User: The target is a DUF739 family protein from Dialister, possibly just one domain of it.

Target sequence: MRGKERPKFKYDYLRGFIRENFETLANYASFLGISPSTLNDRLNGNTSFTQDDIYKTANFALDRKLTAAEVDLLFFNF

Starting nanobody, numbered sequentially along the chain: EVQLVESGGGVVQPGGSLRLSCVASRIIFSRTTMAWYRQTPGNQRDWLATISSGGGTLYADSVKGRFTVSRDNAKNTVYLQMNSLRPEDTALYYCRDGETKYWGQGTLVTVSS

Folding the sequences together gives this model.
Amino acid sequence: MRGKERPKFKYDYLRGFIRENFETLANYASFLGISPSTLNDRLNGNTSFTQDDIYKTANFALDRKLTAAEVDLLFFNF
Amino acid sequence: EVQLVESGGGVVQPGGSLRLSCVASRIIFSRTTMAWYRQTPGNQRDWLATISSGGGTLYADSVKGRFTVSRDNAKNTVYLQMNSLRPEDTALYYCRDGETKYWGQGTLVTVSS
């Protein structure tokens, strides 16, 4: 994102969610089908989570579908 | 109280196959998302595969094409079919539901000649 400051989402809740439900960042990266370095870039706010990342998390991480409020908290928290 | 019991582990030769089972009790199994993990000594558990209540599946790249997760809701059972087994697949295998934070004892798979 050159030439434009982008909002830097805070992923503290997502990091807690990963620890609780996947144990490690490596497991969550594998679950999303991305590399650990790509996941770190997303968690650090250097790149964005994709619609596919959010879809997988919302529909496959728990034994239920995440609510809209939960998705907002995990991925869209400033 | 949720109980998950893994079974079907054993000793197999490289290239062999094994089917693991996980029987779930005290949950609404038809509504659950179930996952398989494995663990080697001195390492954290690795996610392998997830199956949703509707039968959708996700696989780790390391097992894609060799492992197949499936479910039988009438038997409250999830399976992991493991084909083309390699020595690096030697591990303790666990199943997990998405709400439970507890891990059972797992079932041991040893791949060696």

Reply: Every structure and binding effect discussed here is a computational prediction, not a measurement.

User: Summarise what the binder swaps R96N/K101Y do to binding.

Reply: Predicted binding drops sharply. In the starting design's CDR3, R96 rests against target N21, and K101 lies along target E20, forming a salt bridge. The variant cannot be placed reliably on the target. Losing positive charge beside an acidic residue is a plausible cause, but this trial cannot separate the two swaps.

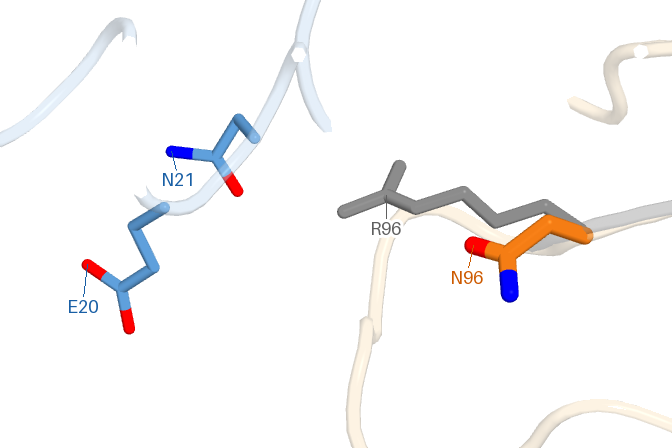
R96N overlaid on the starting pose near E20 and N21, with the old side chain gray, the new one orange and target residues blue. The close-ups each come from a single predicted structure, whose polar contacts are dashed; some don't hold up in repeat predictions, and the text doesn't count them.

User: I'm thinking about K101L alone. Worth it?

Reply: Probably not; binding is predicted to fall a long way, and no dependable pose emerges. Leucine keeps a greasy side chain but cannot form a salt bridge with target E20, which suggests that lysine's charged tip matters. The starting design remains the parent sequence, on which the next swap is made.

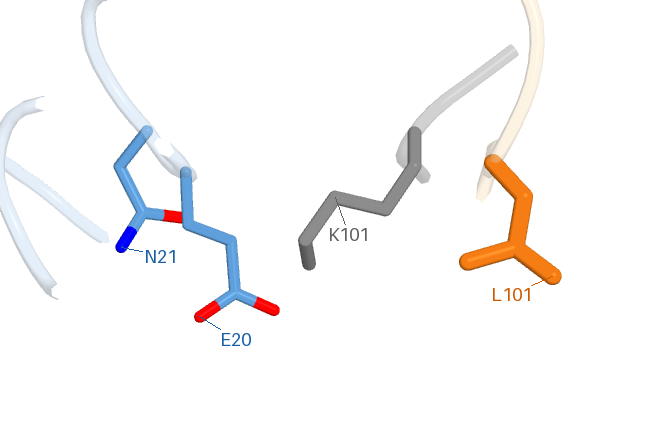
K101L overlaid on the starting pose, beside target E20 and N21.

User: Evaluate G98L/E99D: better binder, worse or equivalent?

Reply: Better, by prediction, and both swaps enter the parent sequence. Like the glycine before it, L98 only grazes the target loop around L62. D99 gives up the salt bridge E99 made with target R64 and still sits against the like-charged D63.

Elsewhere, binder K101 gains a hydrogen bond to target N21, while binder Y37 and R96 lose their contacts with that residue. Binder D97 is also no longer close to target D63. Reduced repulsion may help, but neither swap can take the credit alone.

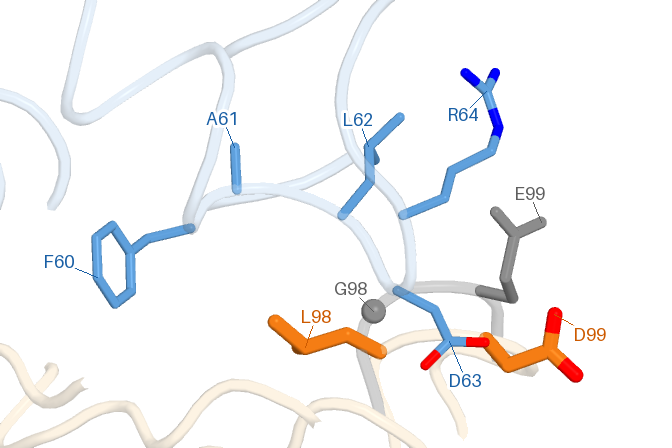
G98L/E99D beside target F60, A61, L62, D63 and R64.

User: What is the binding consequence of G56W?

Reply: Greatly reduced binding is predicted. Binder G56, in CDR2, only brushes target F60, and with tryptophan there the complex has no trustworthy arrangement. The large ring may not fit, or the loop may need a backbone shape that glycine adopts most easily.

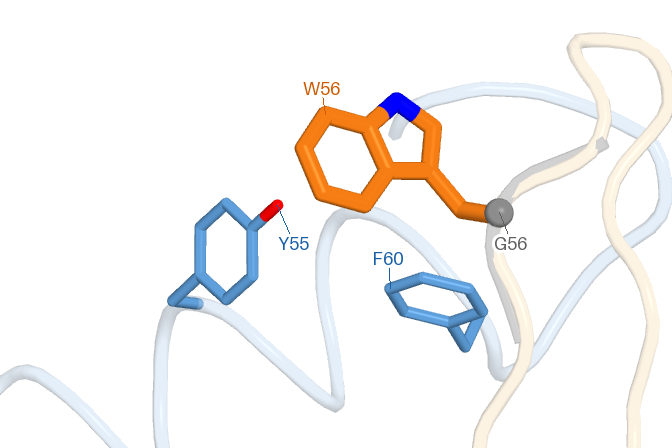
G56W overlaid on the parent pose, near target Y55 and F60.

User: Is S30G in the binder worth making?

Reply: Not for binding; essentially no change is expected. This CDR1 position makes no lasting contact with the target as either serine or glycine, so there is apparently little to lose or gain. The parent sequence keeps S30.

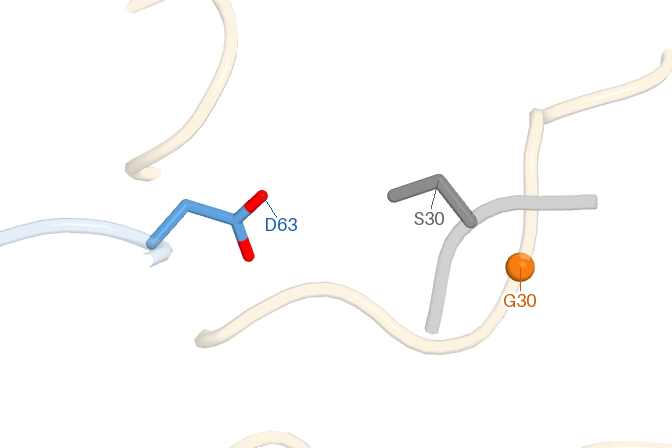
The binder's S30G swap, with target D63 drawn.

User: Does D99A make a better, worse or equivalent binder?

Reply: A better one, the predictions say. Binder D99 presses against target D63, putting negative charges side by side. Alanine keeps the contact without the charge, so relief of repulsion is the likely explanation. A99 is carried forward.

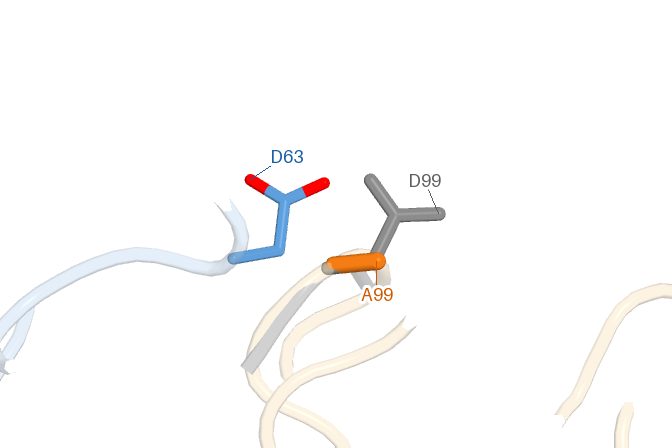
D99A next to target D63.

User: Sum up the effect of G56A/T57E.

Reply: Computed binding is much weaker. Binder A56 now sits against target F60, which glycine only skimmed, while position 57 stays at the fringe of that ring as either threonine or glutamate. The added contact does not explain the loss. A disturbed CDR2 shape or the new negative charge could be responsible, and the parent sequence takes neither swap.

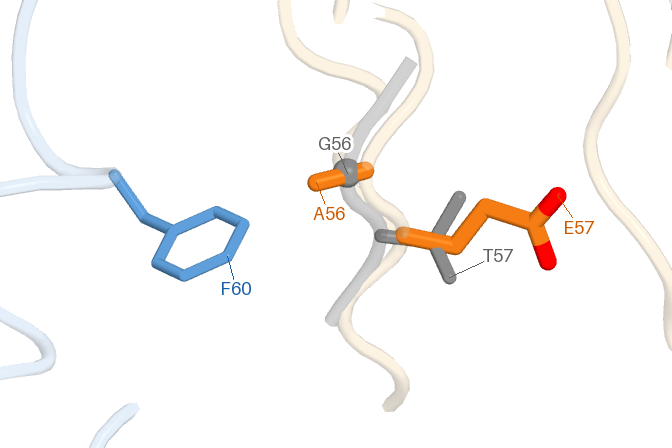
G56A/T57E near target F60.

User: How about T33K? Worth a try?

Reply: Probably not; a steep fall in binding is predicted. Binder T33, in CDR1, hydrogen-bonds to the backbone of target L62 and leans on D63. Lysine might seem a natural partner for that aspartate, yet the variant finds no convincing pose. The site may be too tight for a long, charged side chain.

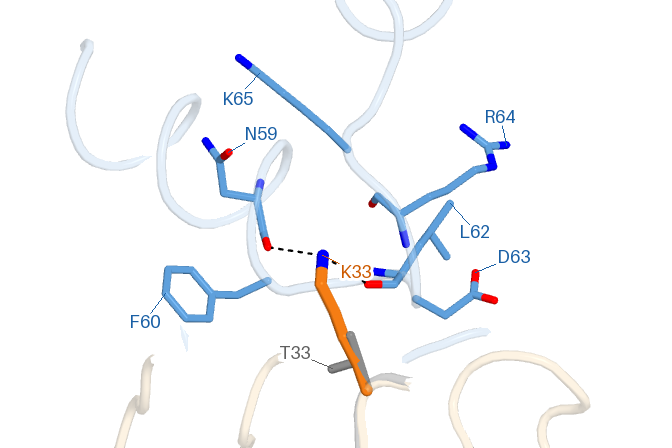
T33K among target N59, F60, L62, D63, R64 and K65.

User: Evaluate G56D/K101G against the parent sequence.

Reply: It is a far worse binder in the predictions. Binder D56 gains contact with target F60, though a carboxylate is a poor match for an aromatic face. G101 loses both lysine's contact with target E20 and its hydrogen bond to N21. Both positions have already fared badly when changed alone, so either swap could be at fault.

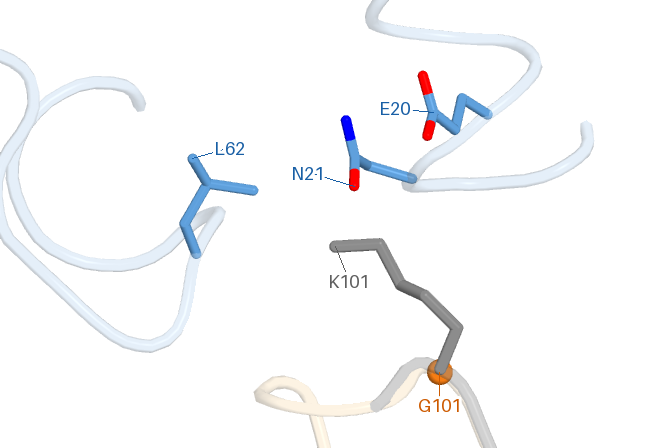
K101G with target E20, N21 and L62.

User: What happens to binding with T32N/L58D?

Reply: It is predicted to weaken greatly, and the binder's placement becomes uncertain. Binder T32 by now makes only glancing contact with target D63, whereas L58, in CDR2, nestles against target F31, K56 and F60. Putting a charge on that largely hydrophobic patch is the likelier culprit, although this trial does not isolate it.

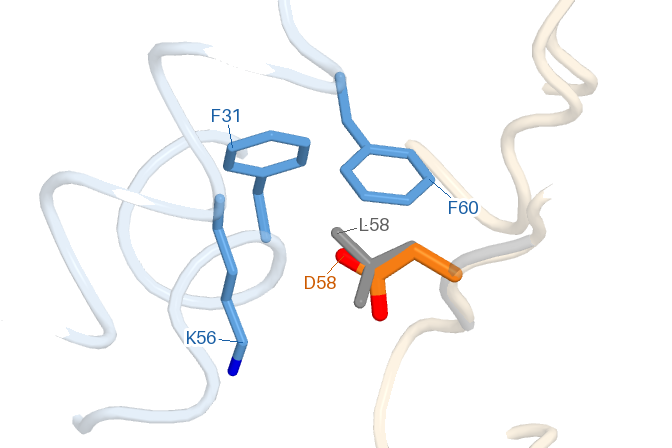
L58D overlaid on the parent pose, against target F31, K56 and F60.

User: I'm considering R31G in the binder. Worth it?

Reply: Probably not; binding is predicted to fall, though less steeply than in the previous trial. Arginine and glycine alike are only at the edge of contact with target D63, so the contacts do not account for it. Arginine may offer some longer-range attraction, or glycine may loosen CDR1. R31 stays.

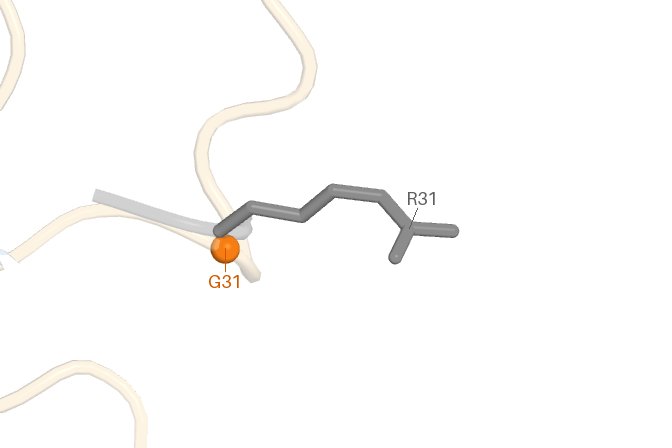
The binder's R31G swap, with no target residue close enough to be drawn.

User: S52N: better, worse or equivalent?

Reply: Better predicted binding. In the current parent sequence, S52 in CDR2 has no consistent contact with the target. Asparagine reaches a little farther, hydrogen-bonding to the backbone of target N59 and settling against F60. Its amide appears to have the right length and polarity for this helix end, and N52 is kept.

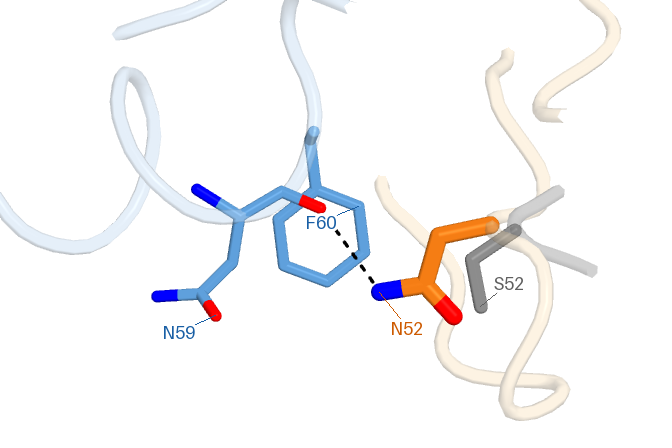
S52N beside target N59 and F60.

User: Summarise the binding consequence of T33V.

Reply: Enhanced binding is predicted, and V33 joins the parent sequence. Binder T33 touches target L62 and D63 and hydrogen-bonds to the L62 backbone; valine retains only the D63 contact. The contacts alone therefore do not explain the gain. Valine has nearly threonine's shape with a methyl in place of the hydroxyl, so the site may prefer a compact nonpolar group that is cheaper to shield from water.

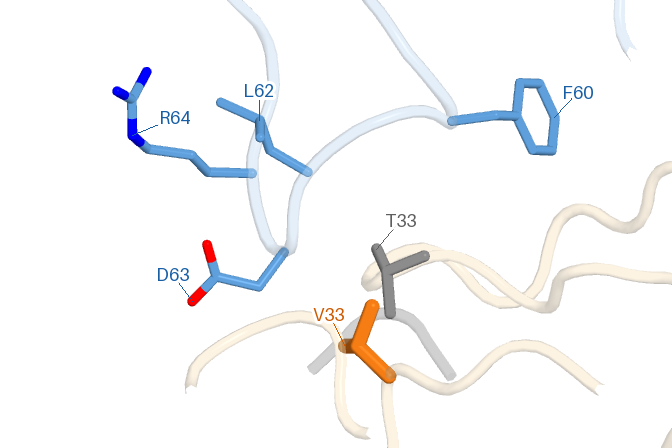
T33V near target F60, L62, D63 and R64.

User: Would K101E be worth it?

Reply: Probably not; the expected loss of binding is large, with no reliable pose left. Binder K101 lies against target E20 and donates a hydrogen bond to N21. Glutamate cannot act as that donor and would bring a negative charge up to E20. This fits the other replacements here, all of which remove the positive amine.

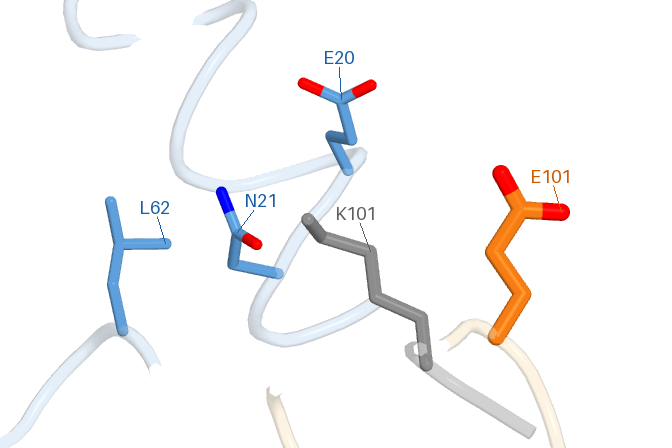
K101E with target E20, N21 and L62.

User: Evaluate V33I/G56R for me.

Reply: Much worse, as modelled. Binder V33 sits against target D63 and G56 lightly touches target F60, but with both enlarged the docking is unresolved. Isoleucine could crowd its site, yet every variant lacking G56 has so far done poorly, so the trial says little about I33 itself.

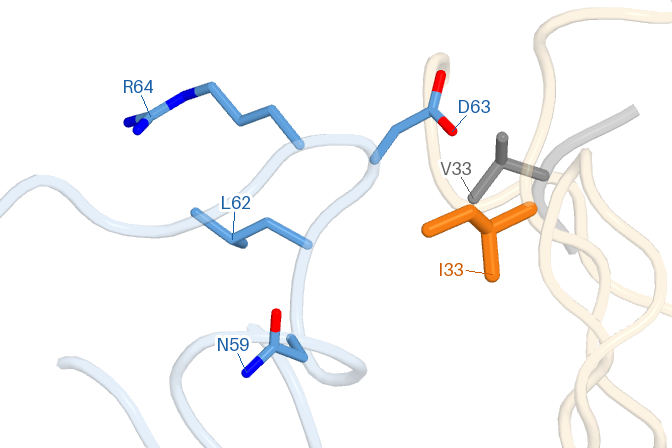
V33I near target N59, L62, D63 and R64.

User: What does N52F do to binding?

Reply: The prediction is a severe reduction, without a credible bound arrangement. Phenylalanine might in principle stack with target F60, but it cannot reproduce binder N52's hydrogen bond to the target N59 backbone, and it is considerably bulkier. Across serine, asparagine and phenylalanine, the site seems to favor a polar group of moderate reach.

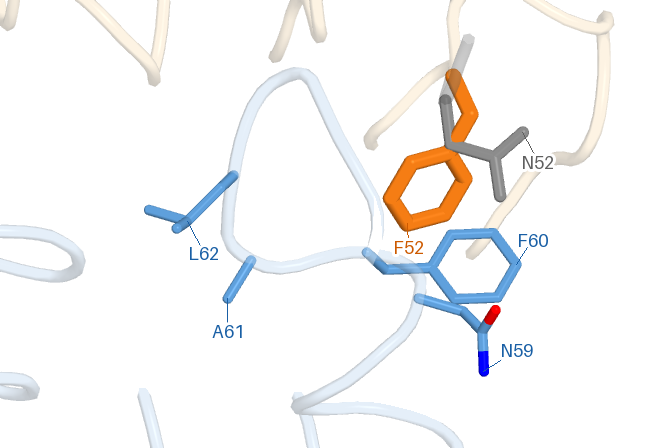
N52F overlaid on the parent pose, near target N59, F60, A61 and L62.

User: And G56R by itself, is that worthwhile?

Reply: Probably not; binding is predicted to drop heavily. Arginine makes fuller contact with target F60 than glycine does, but binder N52 loses its hydrogen bond to the target N59 backbone. This suggests that a side chain at 56 unsettles CDR2, consistent with the other trials there. It also means the V33I/G56R loss need not involve isoleucine.

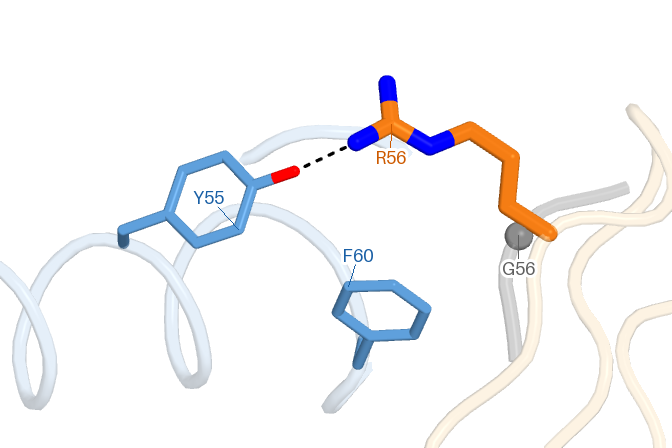
G56R beside target Y55 and F60.

User: Is L98K better, worse or equivalent?

Reply: Far worse, according to the predictions. Binder L98 has by now settled against target L62, a hydrophobic pairing, and the lysine variant has no well-defined pose. Burying a charge there probably costs more than any attraction to nearby target D63 returns. L98 stays.

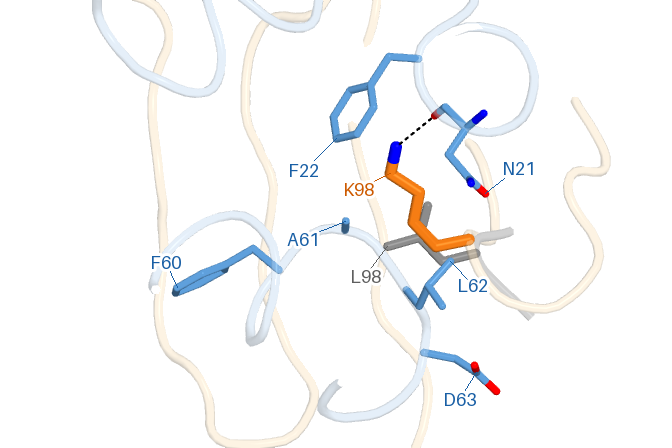
L98K among target N21, F22, F60, A61, L62 and D63.

User: Which design comes out best overall?

Reply: The one carrying T33V/S52N/G98L/E99A, with position 99 changed by way of aspartate. Its predicted binding is far better than the starting design's, and its interface is modelled with confidence.

Final sequence: EVQLVESGGGVVQPGGSLRLSCVASRIIFSRTVMAWYRQTPGNQRDWLATINSGGGTLYADSVKGRFTVSRDNAKNTVYLQMNSLRPEDTALYYCRDLATKYWGQGTLVTVSS

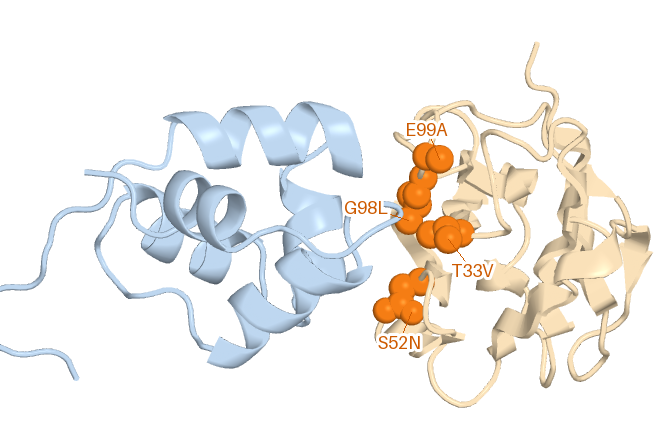
The whole final complex, with the target pale blue, the binder pale orange and side chains that differ from the start as orange spheres.

User: So what does this target want from a binder?

Reply: Near target E20 and N21, the predictions favor long, positively charged hydrogen-bond donors. Binder K101 contacts both, and R96 hydrogen-bonds to their backbones in the final model, although R96 is never changed alone.

Around target F31, K56 and F60, they favor hydrophobic L58, with N52's amide reaching the target N59 backbone and glycine retained at 56. Along the target's L62 and D63 loop, they favor nonpolar side chains: leucine at 98, compact valine at 33 and alanine at 99. Binder R31 is worth keeping despite its marginal contact, while binder position 30 tolerates glycine.

The framework also carries much of the modelled interface, though no trial probes it. Binder R45 forms a salt bridge with target E23, W103 lies against that same residue, and Q44 meets target T24. Binder W47 covers target N27, S30 and F31, and the backbones of R45 and W47 hydrogen-bond to N27.

The predictions argue against replacing K101, adding a side chain at 56, placing an acid at 99 beside target D63, putting lysine at 33 or 98, or putting a bulky ring at 52. A charge at 58 is probably best avoided too.